Mutating a minibinder against an archaeal Trm112 family protein

The target was a Trm112 family protein from Nitrosarchaeum sp.

Target sequence: MNKTLIDILACPIDKNHPLELYEIKEKNNVVSEGVLFCPKCSRFYPIIEEIPIMLPDELRNKEQEIEFLTNNKRNLPEKIITMANPWHL

Starting minibinder: SKKRKEALKEIKKILKEILKEPTKEEAKKAAKDIVDVIIKKLDLSEEEKKLLYELEEAIIEIIDKLMNNKKDRKRAILGIIGLFYSVILQ

Predicted structure:
Amino acid sequence: MNKTLIDILACPIDKNHPLELYEIKEKNNVVSEGVLFCPKCSRFYPIIEEIPIMLPDELRNKEQEIEFLTNNKRNLPEKIITMANPWHL
Amino acid sequence: SKKRKEALKEIKKILKEILKEPTKEEAKKAAKDIVDVIIKKLDLSEEEKKLLYELEEAIIEIIDKLMNNKKDRKRAILGIIGLFYSVILQ
Repeated sequence: MNKTLIDILACPIDKNHPLELYEIKEKNNVVSEGVLFCPKCSRFYPIIEEIPIMLPDELRNKEQEIEFLTNNKRNLPEKIITMANPWHL
Repeated sequence: SKKRKEALKEIKKILKEILKEPTKEEAKKAAKDIVDVIIKKLDLSEEEKKLLYELEEAIIEIIDKLMNNKKDRKRAILGIIGLFYSVILQ
């Protein structure tokens, strides 16, 4: 994800802006792995291979996202890992 | 507003075509057509237009990088749809 997009992205559920950006991996000002977090509804949106998954819950892949959280639990705060919507560890 | 509802209808039609597994060039055209609908149907400030063109550029980059193989193709399409859903222009 190009980091300049944070200025135009809002939570797809409640339109809250700005979102919080948690970077795990970055290359050339592009976040390849990370999280966009909505502090209003506590939803997280993973960034996987440069793509933020900014979708309603029914279009998201729970199994893939649980695996993402497991692999990154040391790199993300508890409010995401154990408390976020729509699912957490 | 009535103009916003009409724009959303046109955008949804274009997004439905994207879900039919377009070519790279068809996906780029669809992204540009959505931006054109937004610009033509909504009264945007110059700042809002700049942000919308930055989004278009980011989407074109996603298409160029990720629609070269079947593994990344679906993720790219869903990412494009999600990015349009999350724009604060409305």

All structures and binding outcomes described here were computed, and none was measured.

The first mutant was Y85L/I88K. Binder Tyr85, in helix 4, had rested against target Pro56, while Ile88, in the following loop, had touched target Ile8, Ala10 and His17 and formed a backbone hydrogen bond with Ile8. The pair was expected to enhance affinity greatly and became the working design. Leu85 still met Pro56 and added a backbone hydrogen bond to target Lys15. Lys88 kept the isoleucine's contacts, plausibly through its long hydrocarbon stem, and binder helix 3 gained contacts with target Thr4, Asp7 and Ile8. The smaller leucine may have allowed closer seating, but neither mutation was tested alone.

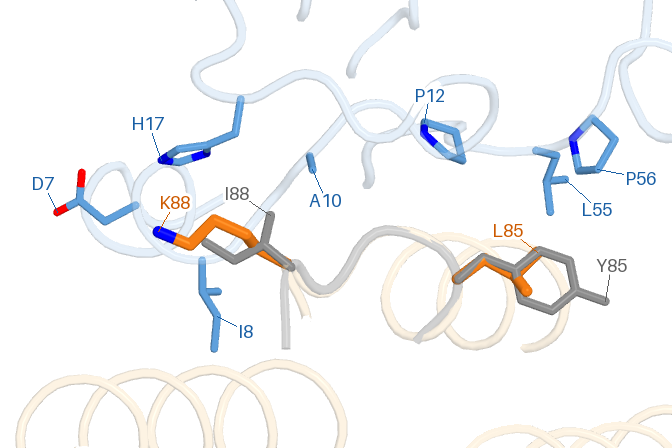
Y85L/I88K near target Ile8, His17 and Pro56, with old side chains gray, new ones orange and target residues blue. In every panel, a dashed line is a polar contact in that particular model; the description keeps to bonds found in a majority of the models.

E54Q/K65E/L83T altered a hydrogen bond from binder Glu54 to target Thr4, a salt bridge from Lys65 to target Glu50, both on helix 3, and the contact of helix 4's Leu83 with target Leu9 and Pro52. It ranked far lower than the working design, with no reliable complex predicted. Glu65 would face a like charge, and threonine would cover the hydrophobic patch less well.

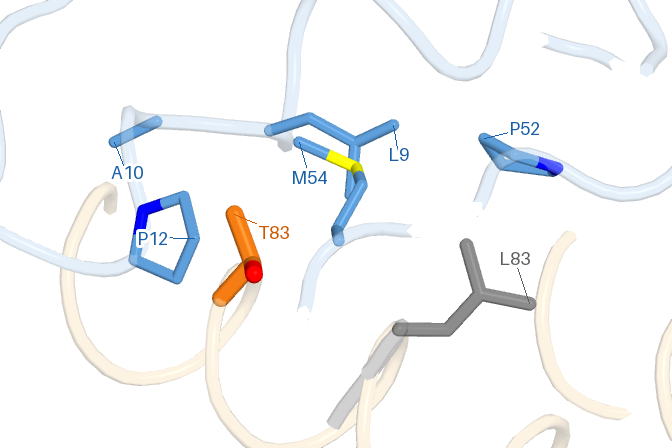
L83T, overlaid on the earlier pose, with target Leu9 and Pro52.

In A76L/L83I/K88F, binder Ala76 of helix 4 had no lasting target contact, Leu83 lay against target Leu9 and Pro52, and Lys88 against target Ile8, Ala10 and His17. Predicted affinity fell sharply, and the binder's placement became uncertain. Isoleucine branches next to the backbone and phenylalanine has a rigid ring, so either might have fitted poorly despite being hydrophobic.

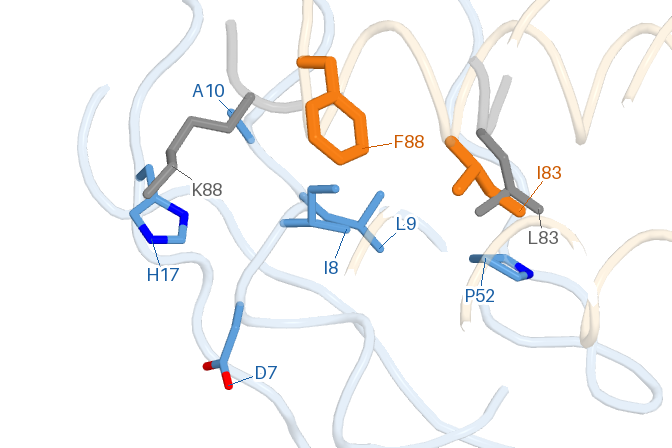
L83I and K88F, overlaid on the earlier pose, with target Ile8, Leu9 and His17.

R75Y/I81R/K88A replaced two helix 4 residues, Arg75, salt-bridged to target Glu49, and Ile81, against target Leu55, along with Lys88 beside target Ile8. This mutant ranked much lower and gave no dependable binding mode. Possible costs included the lost ion pair, a charge beside leucine and an alanine too short to cover the target surface.

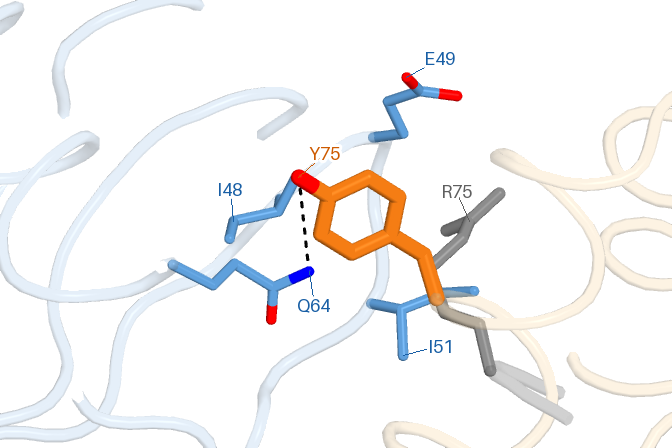
R75Y with target Ile48, Glu49 and Ile51.

Next came I62A/L78F/K88I. Binder Ile62, in helix 3, had touched target Ile51, Leu78 in helix 4 had touched target Leu55, and Lys88 had lain by target Ile8. A large reduction in affinity was expected, and the model could not settle on a complex. Ile88 had made good contacts in the starting design, so suspicion fell somewhat more on a gap at 62 or crowding at 78.

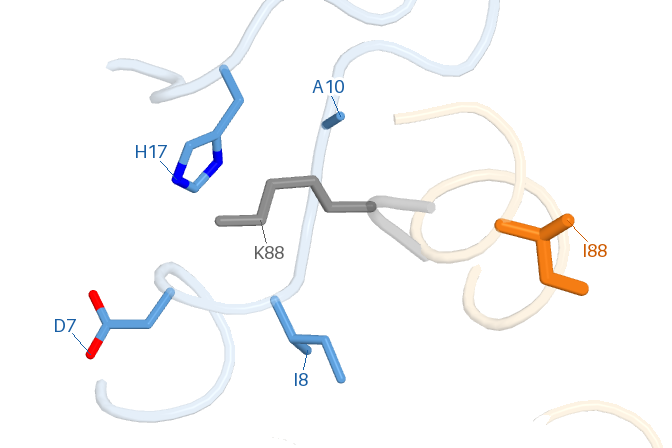
K88I, overlaid on the earlier pose, with target Ile8, Ala10 and His17.

K12I/E17K/A58M changed binder Lys12 and Glu17, helix 1 residues with no persistent target contact, and Ala58 of helix 3, which grazed target Leu5. It ranked higher and took over as the working design. Met58 reached target Met1 and binder Leu51 met target Thr4, although the Lys65 salt bridge and the contacts of binder Leu66 and Ile81 disappeared. Flexible methionine may have filled space that alanine left empty. Ile12 and Lys17 stayed off the target, though indirect effects could not be excluded.

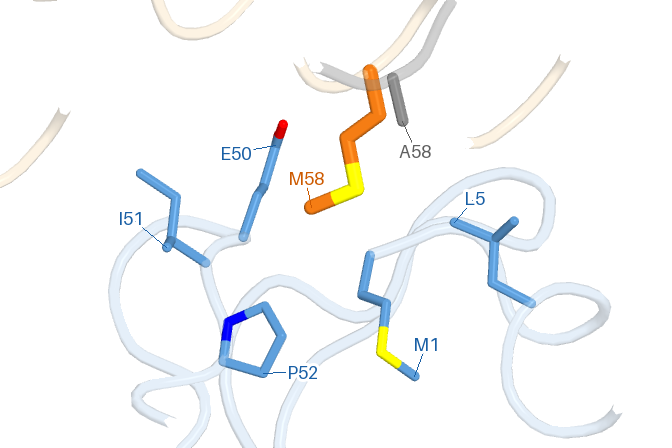
A58M with target Met1, Leu5 and Ile51.

L52R/R75E/L85I involved binder Leu52 of helix 3, which brushed target Ile8, Arg75, paired with target Glu49, and Leu85, now only lightly touching target Pro12 and Lys15. The mutant ranked far below the working design and lacked a credible docked structure. Charge reversal at 75 probably turned attraction into repulsion, though the other mutations may have contributed.

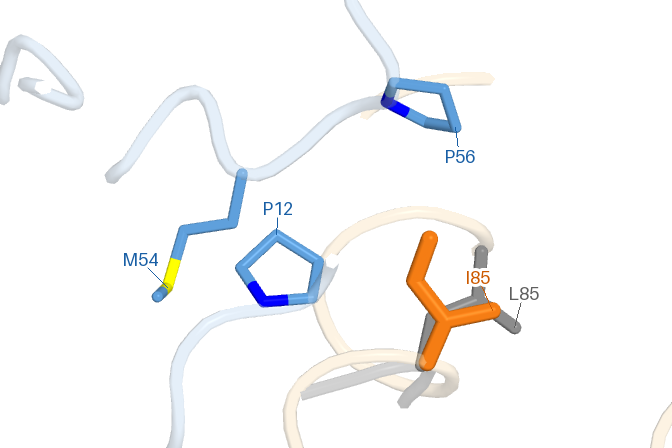
L85I with target Pro12, Met54 and Pro56.

I62L/K88T modified the binder residues lying against target Ile51 and against target Ile8, Ala10 and His17, respectively. It was expected to reduce affinity substantially. Leu62 lost its contact, and Thr88 retained only the backbone hydrogen bond. The binder moved, bringing helix 1 to target Leu59 while helix 3 lost contacts with target Thr4 and Leu5. Threonine was probably too short to replace lysine's stem.

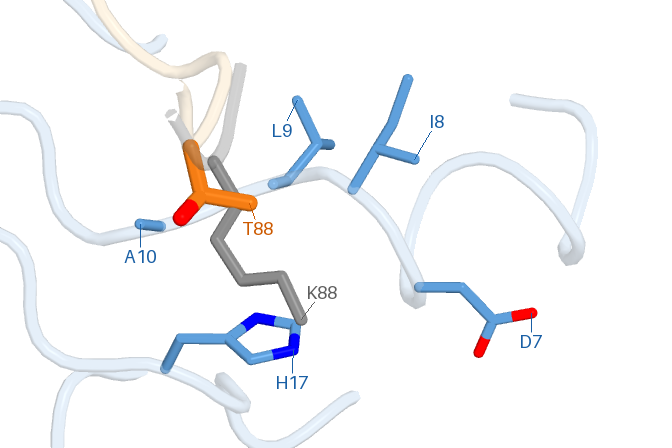
K88T with target Ile8, Ala10 and His17.

Both mutations in L52F/M58I lay in binder helix 3, where Leu52 skimmed target Ile8 and Met58 touched target Met1. The result ranked much lower. Phe52 found no stable partner, Ile58 contacted target Asn2 and Leu5 instead of Met1, and binder Leu51 lost target Thr4. A shorter, branched residue at 58 may have seated the helix less well.

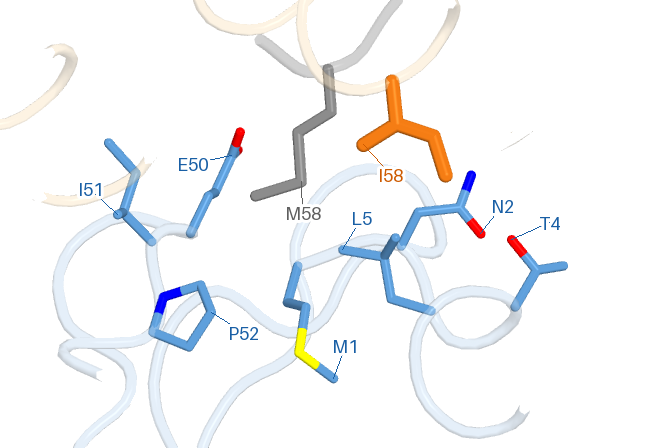
M58I with target Met1, Asn2 and Leu5.

S86Y/V87M/K88R rewrote the end of binder helix 4 and the loop after it. Ser86 had touched target Met54 and hydrogen-bonded, backbone to backbone, with target Ala10. Val87 had grazed target Ile8 and Leu9, and Lys88 had its own backbone bond to Ile8. Modelled affinity dropped steeply, with no trustworthy pose. Larger side chains may have prevented the close approach that such bonds require.

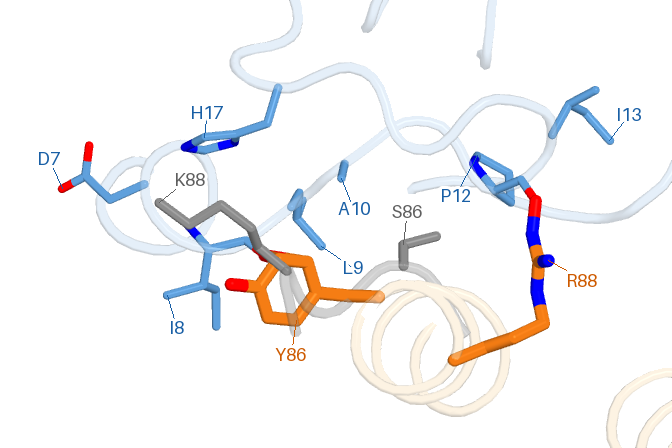
S86Y and K88R with target Ile8, Ala10 and His17.

L51R/L55Q/M58L ran along one face of binder helix 3, where Leu51 met target Thr4 and Ile8, Leu55 met target Leu5 and Ile8, and Met58 met target Met1. It ranked far lower, and no convincing complex emerged. Arginine and glutamine would be costly to strip of water against this largely nonpolar surface.

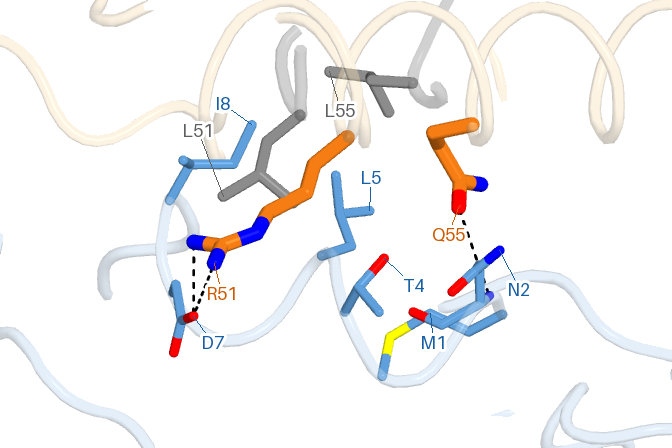
L51R and L55Q with target Thr4, Leu5 and Ile8.

In G82I/L85W, both on binder helix 4, Gly82 had sat just within reach of target Met54 and Leu55, and Leu85 of target Pro12 and Lys15. A marked loss of affinity was predicted, without a well-defined pose. Light contact need not mean spare room, and glycine may have let the helix lie close precisely because it has no side chain.

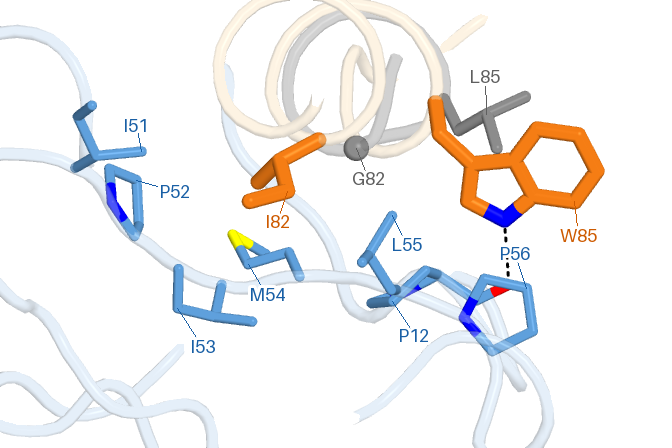
G82I and L85W with target Pro12, Met54, Leu55 and Pro56.

E54N/S86A shortened binder Glu54, hydrogen-bonded to target Thr4, and removed the hydroxyl of Ser86, beside target Ala10 and Met54. This pair ranked far lower. Ala86 preserved the serine's contacts and added target Pro12, but Asn54 no longer reached the target. The binder slid into a position where helix 1 touched target Leu59 and helix 3 lost Met1, Thr4 and Leu5. That loosening of helix 3 was a plausible cause.

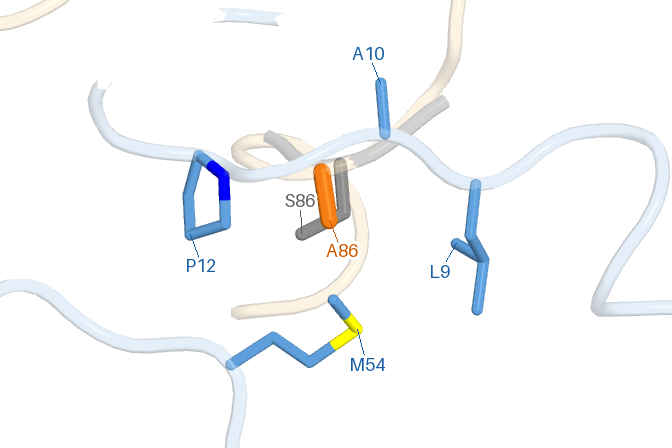
S86A with target Ala10, Pro12 and Met54.

L55A/L85F/K88R took binder Leu55 from against target Leu5 and Ile8, Leu85 from near target Pro12, and Lys88 from beside target Ile8 and His17. It was expected to reduce affinity greatly, and its placement was unresolved. Alanine would leave a hydrophobic gap, while phenylalanine restored a ring like that of the starting Tyr85.

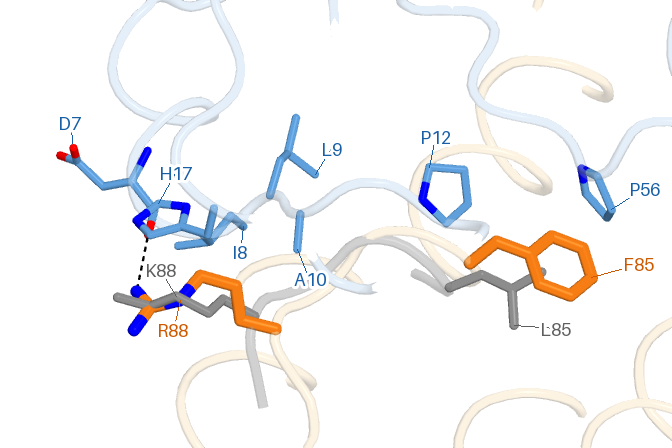
L85F and K88R with target Ile8, His17 and Pro56.

L78M/G82Y/V87F changed binder Leu78, which rested on target Leu55, Gly82, close to target Met54 and Leu55, and Val87, close to target Ile8 and Leu9. Its rank was far lower, and the model found no reliable arrangement. As with isoleucine earlier, bulk at 82 may have pushed helix 4 away.

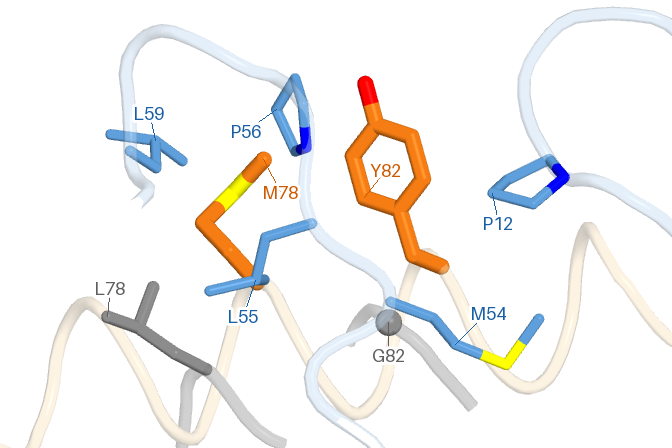
L78M and G82Y with target Met54, Leu55 and Leu59.

M58I/L85I placed isoleucines where binder Met58 had touched target Met1 and Leu85 had brushed target Pro12 and Lys15. Predicted affinity was much reduced. Ile58 again met target Asn2 and Leu5, Ile85 lay against target Pro12 and Pro56, and binder Leu55 lost target Leu5. The contacts did not explain so large a drop, although both mutations had also appeared in earlier low-ranking mutants.

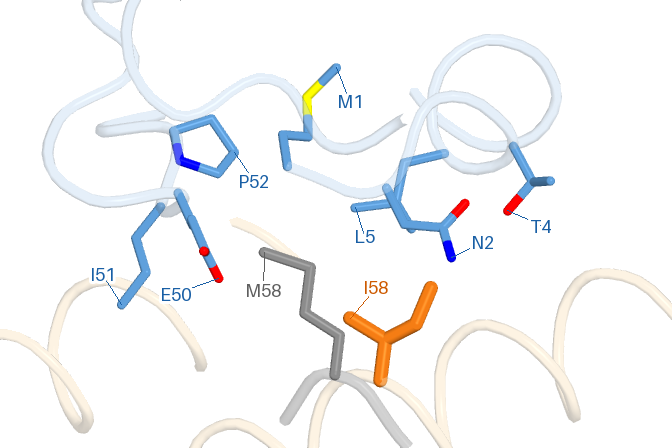
M58I with target Met1, Asn2, Thr4 and Leu5.

M58V/I62L/R75K kept each residue's chemical class at the binder's contacts with target Met1, Ile51 and Glu49, respectively. It ranked much lower, with no dependable complex. Valine offered less reach than methionine, and Leu62 had lost its contact once before, suggesting that shape mattered as well as class.

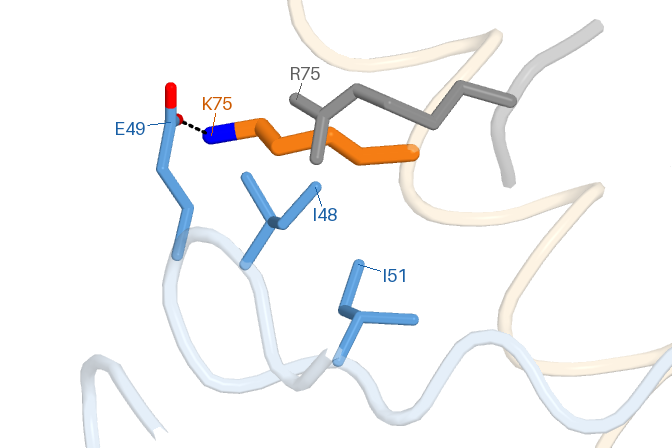
R75K with target Ile48, Glu49 and Ile51.

In L66Y/G79Y/S86L, binder Leu66 of helix 3 and Gly79 of helix 4 had both grazed target Ile51, and Ser86 had adjoined target Ala10 and Met54. A severe reduction in affinity was expected, and docking was uncertain. All three replacements were larger, so crowding was a likely reason.

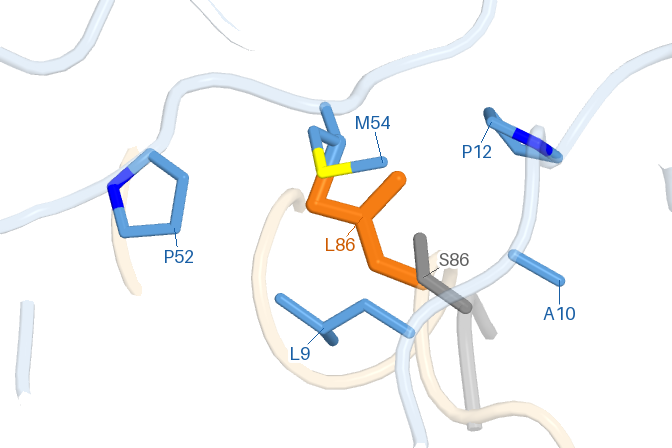
S86L with target Ala10, Pro12 and Met54.

L8D/D72N/R75Q changed binder Leu8 in helix 1 and Asp72 in a loop, neither in regular contact with the target, and Arg75, salt-bridged to target Glu49. It was expected to enhance affinity and became the working design. The binder repositioned, with Asp8 forming a salt bridge to target Lys15, Gln75 hydrogen-bonding to the backbone of target Leu59 and touching Asn61, and Ile12 reaching target Pro56. Asn72 remained unengaged. The new polar contacts may have outweighed helix 3's losses at target Thr4 and Leu5 and the approach of binder Arg4 to the like-charged Lys15, but no single mutation could be credited.

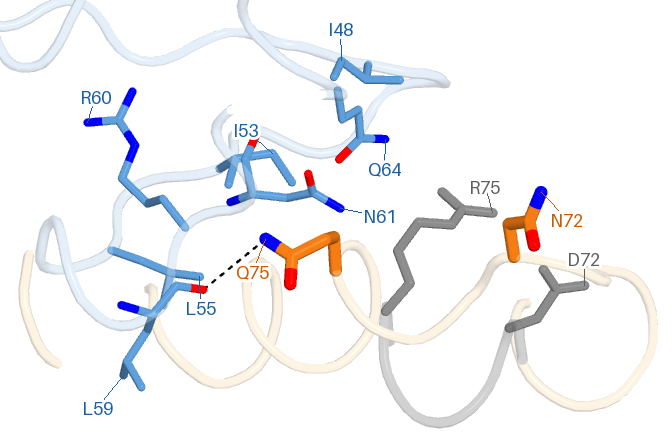
D72N and R75Q with target Leu59, Arg60 and Asn61.

That mutant was the best overall. Carrying L8D/K12I/E17K/A58M/D72N/R75Q/Y85L/I88K, it ranked far higher than the starting design and had a confidently predicted interface.

Final minibinder: SKKRKEADKEIIKILKKILKEPTKEEAKKAAKDIVDVIIKKLDLSEEEKKLLYELEEMIIEIIDKLMNNKKNRKQAILGIIGLFLSVKLQ

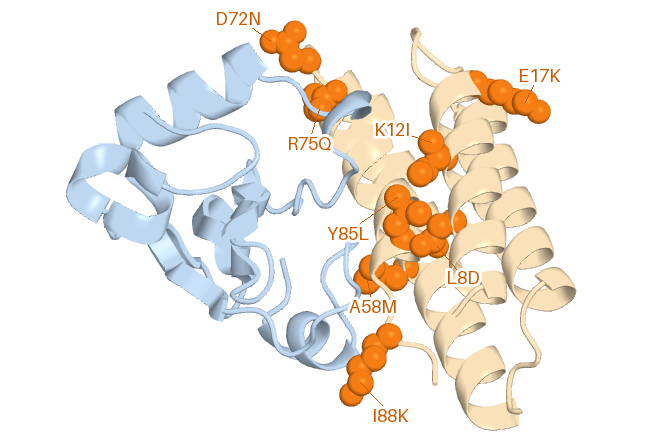
The final complex, with the target pale blue, the binder pale orange and side chains that differ from the start as orange spheres.

For this target, the predictions favored hydrophobic packing around close backbone pairing. Binder Leu85, Ser86 and Lys88 hydrogen-bonded through the backbone to target Lys15, Ala10 and Ile8, which appeared to suit leucine at 85, a small residue at 86 and a long aliphatic stem at 88. Nonpolar side chains were favored at binder Leu51, Met58, Ile80 and Leu83, covering target Ile8, Leu5, Ile51 and Leu9, respectively. In the final pose, binder Ile12 met target Pro56, and Leu15 and Leu19 met target Leu59. Polar partners completed the interface, with binder Asp8, Lys16 and Lys70 pairing with target Lys15, Glu58 and Glu49, and neutral Gln75 bonding to the target backbone.

The predictions disfavored bulk at binder positions 79, 82 and 86, aromatic rings at 85, shorter replacements for Met58 or Lys88, polar residues at 51 and 55, and acidic residues facing target Glu49 or Glu50. Because every mutant combined mutations, these preferences remain inferences.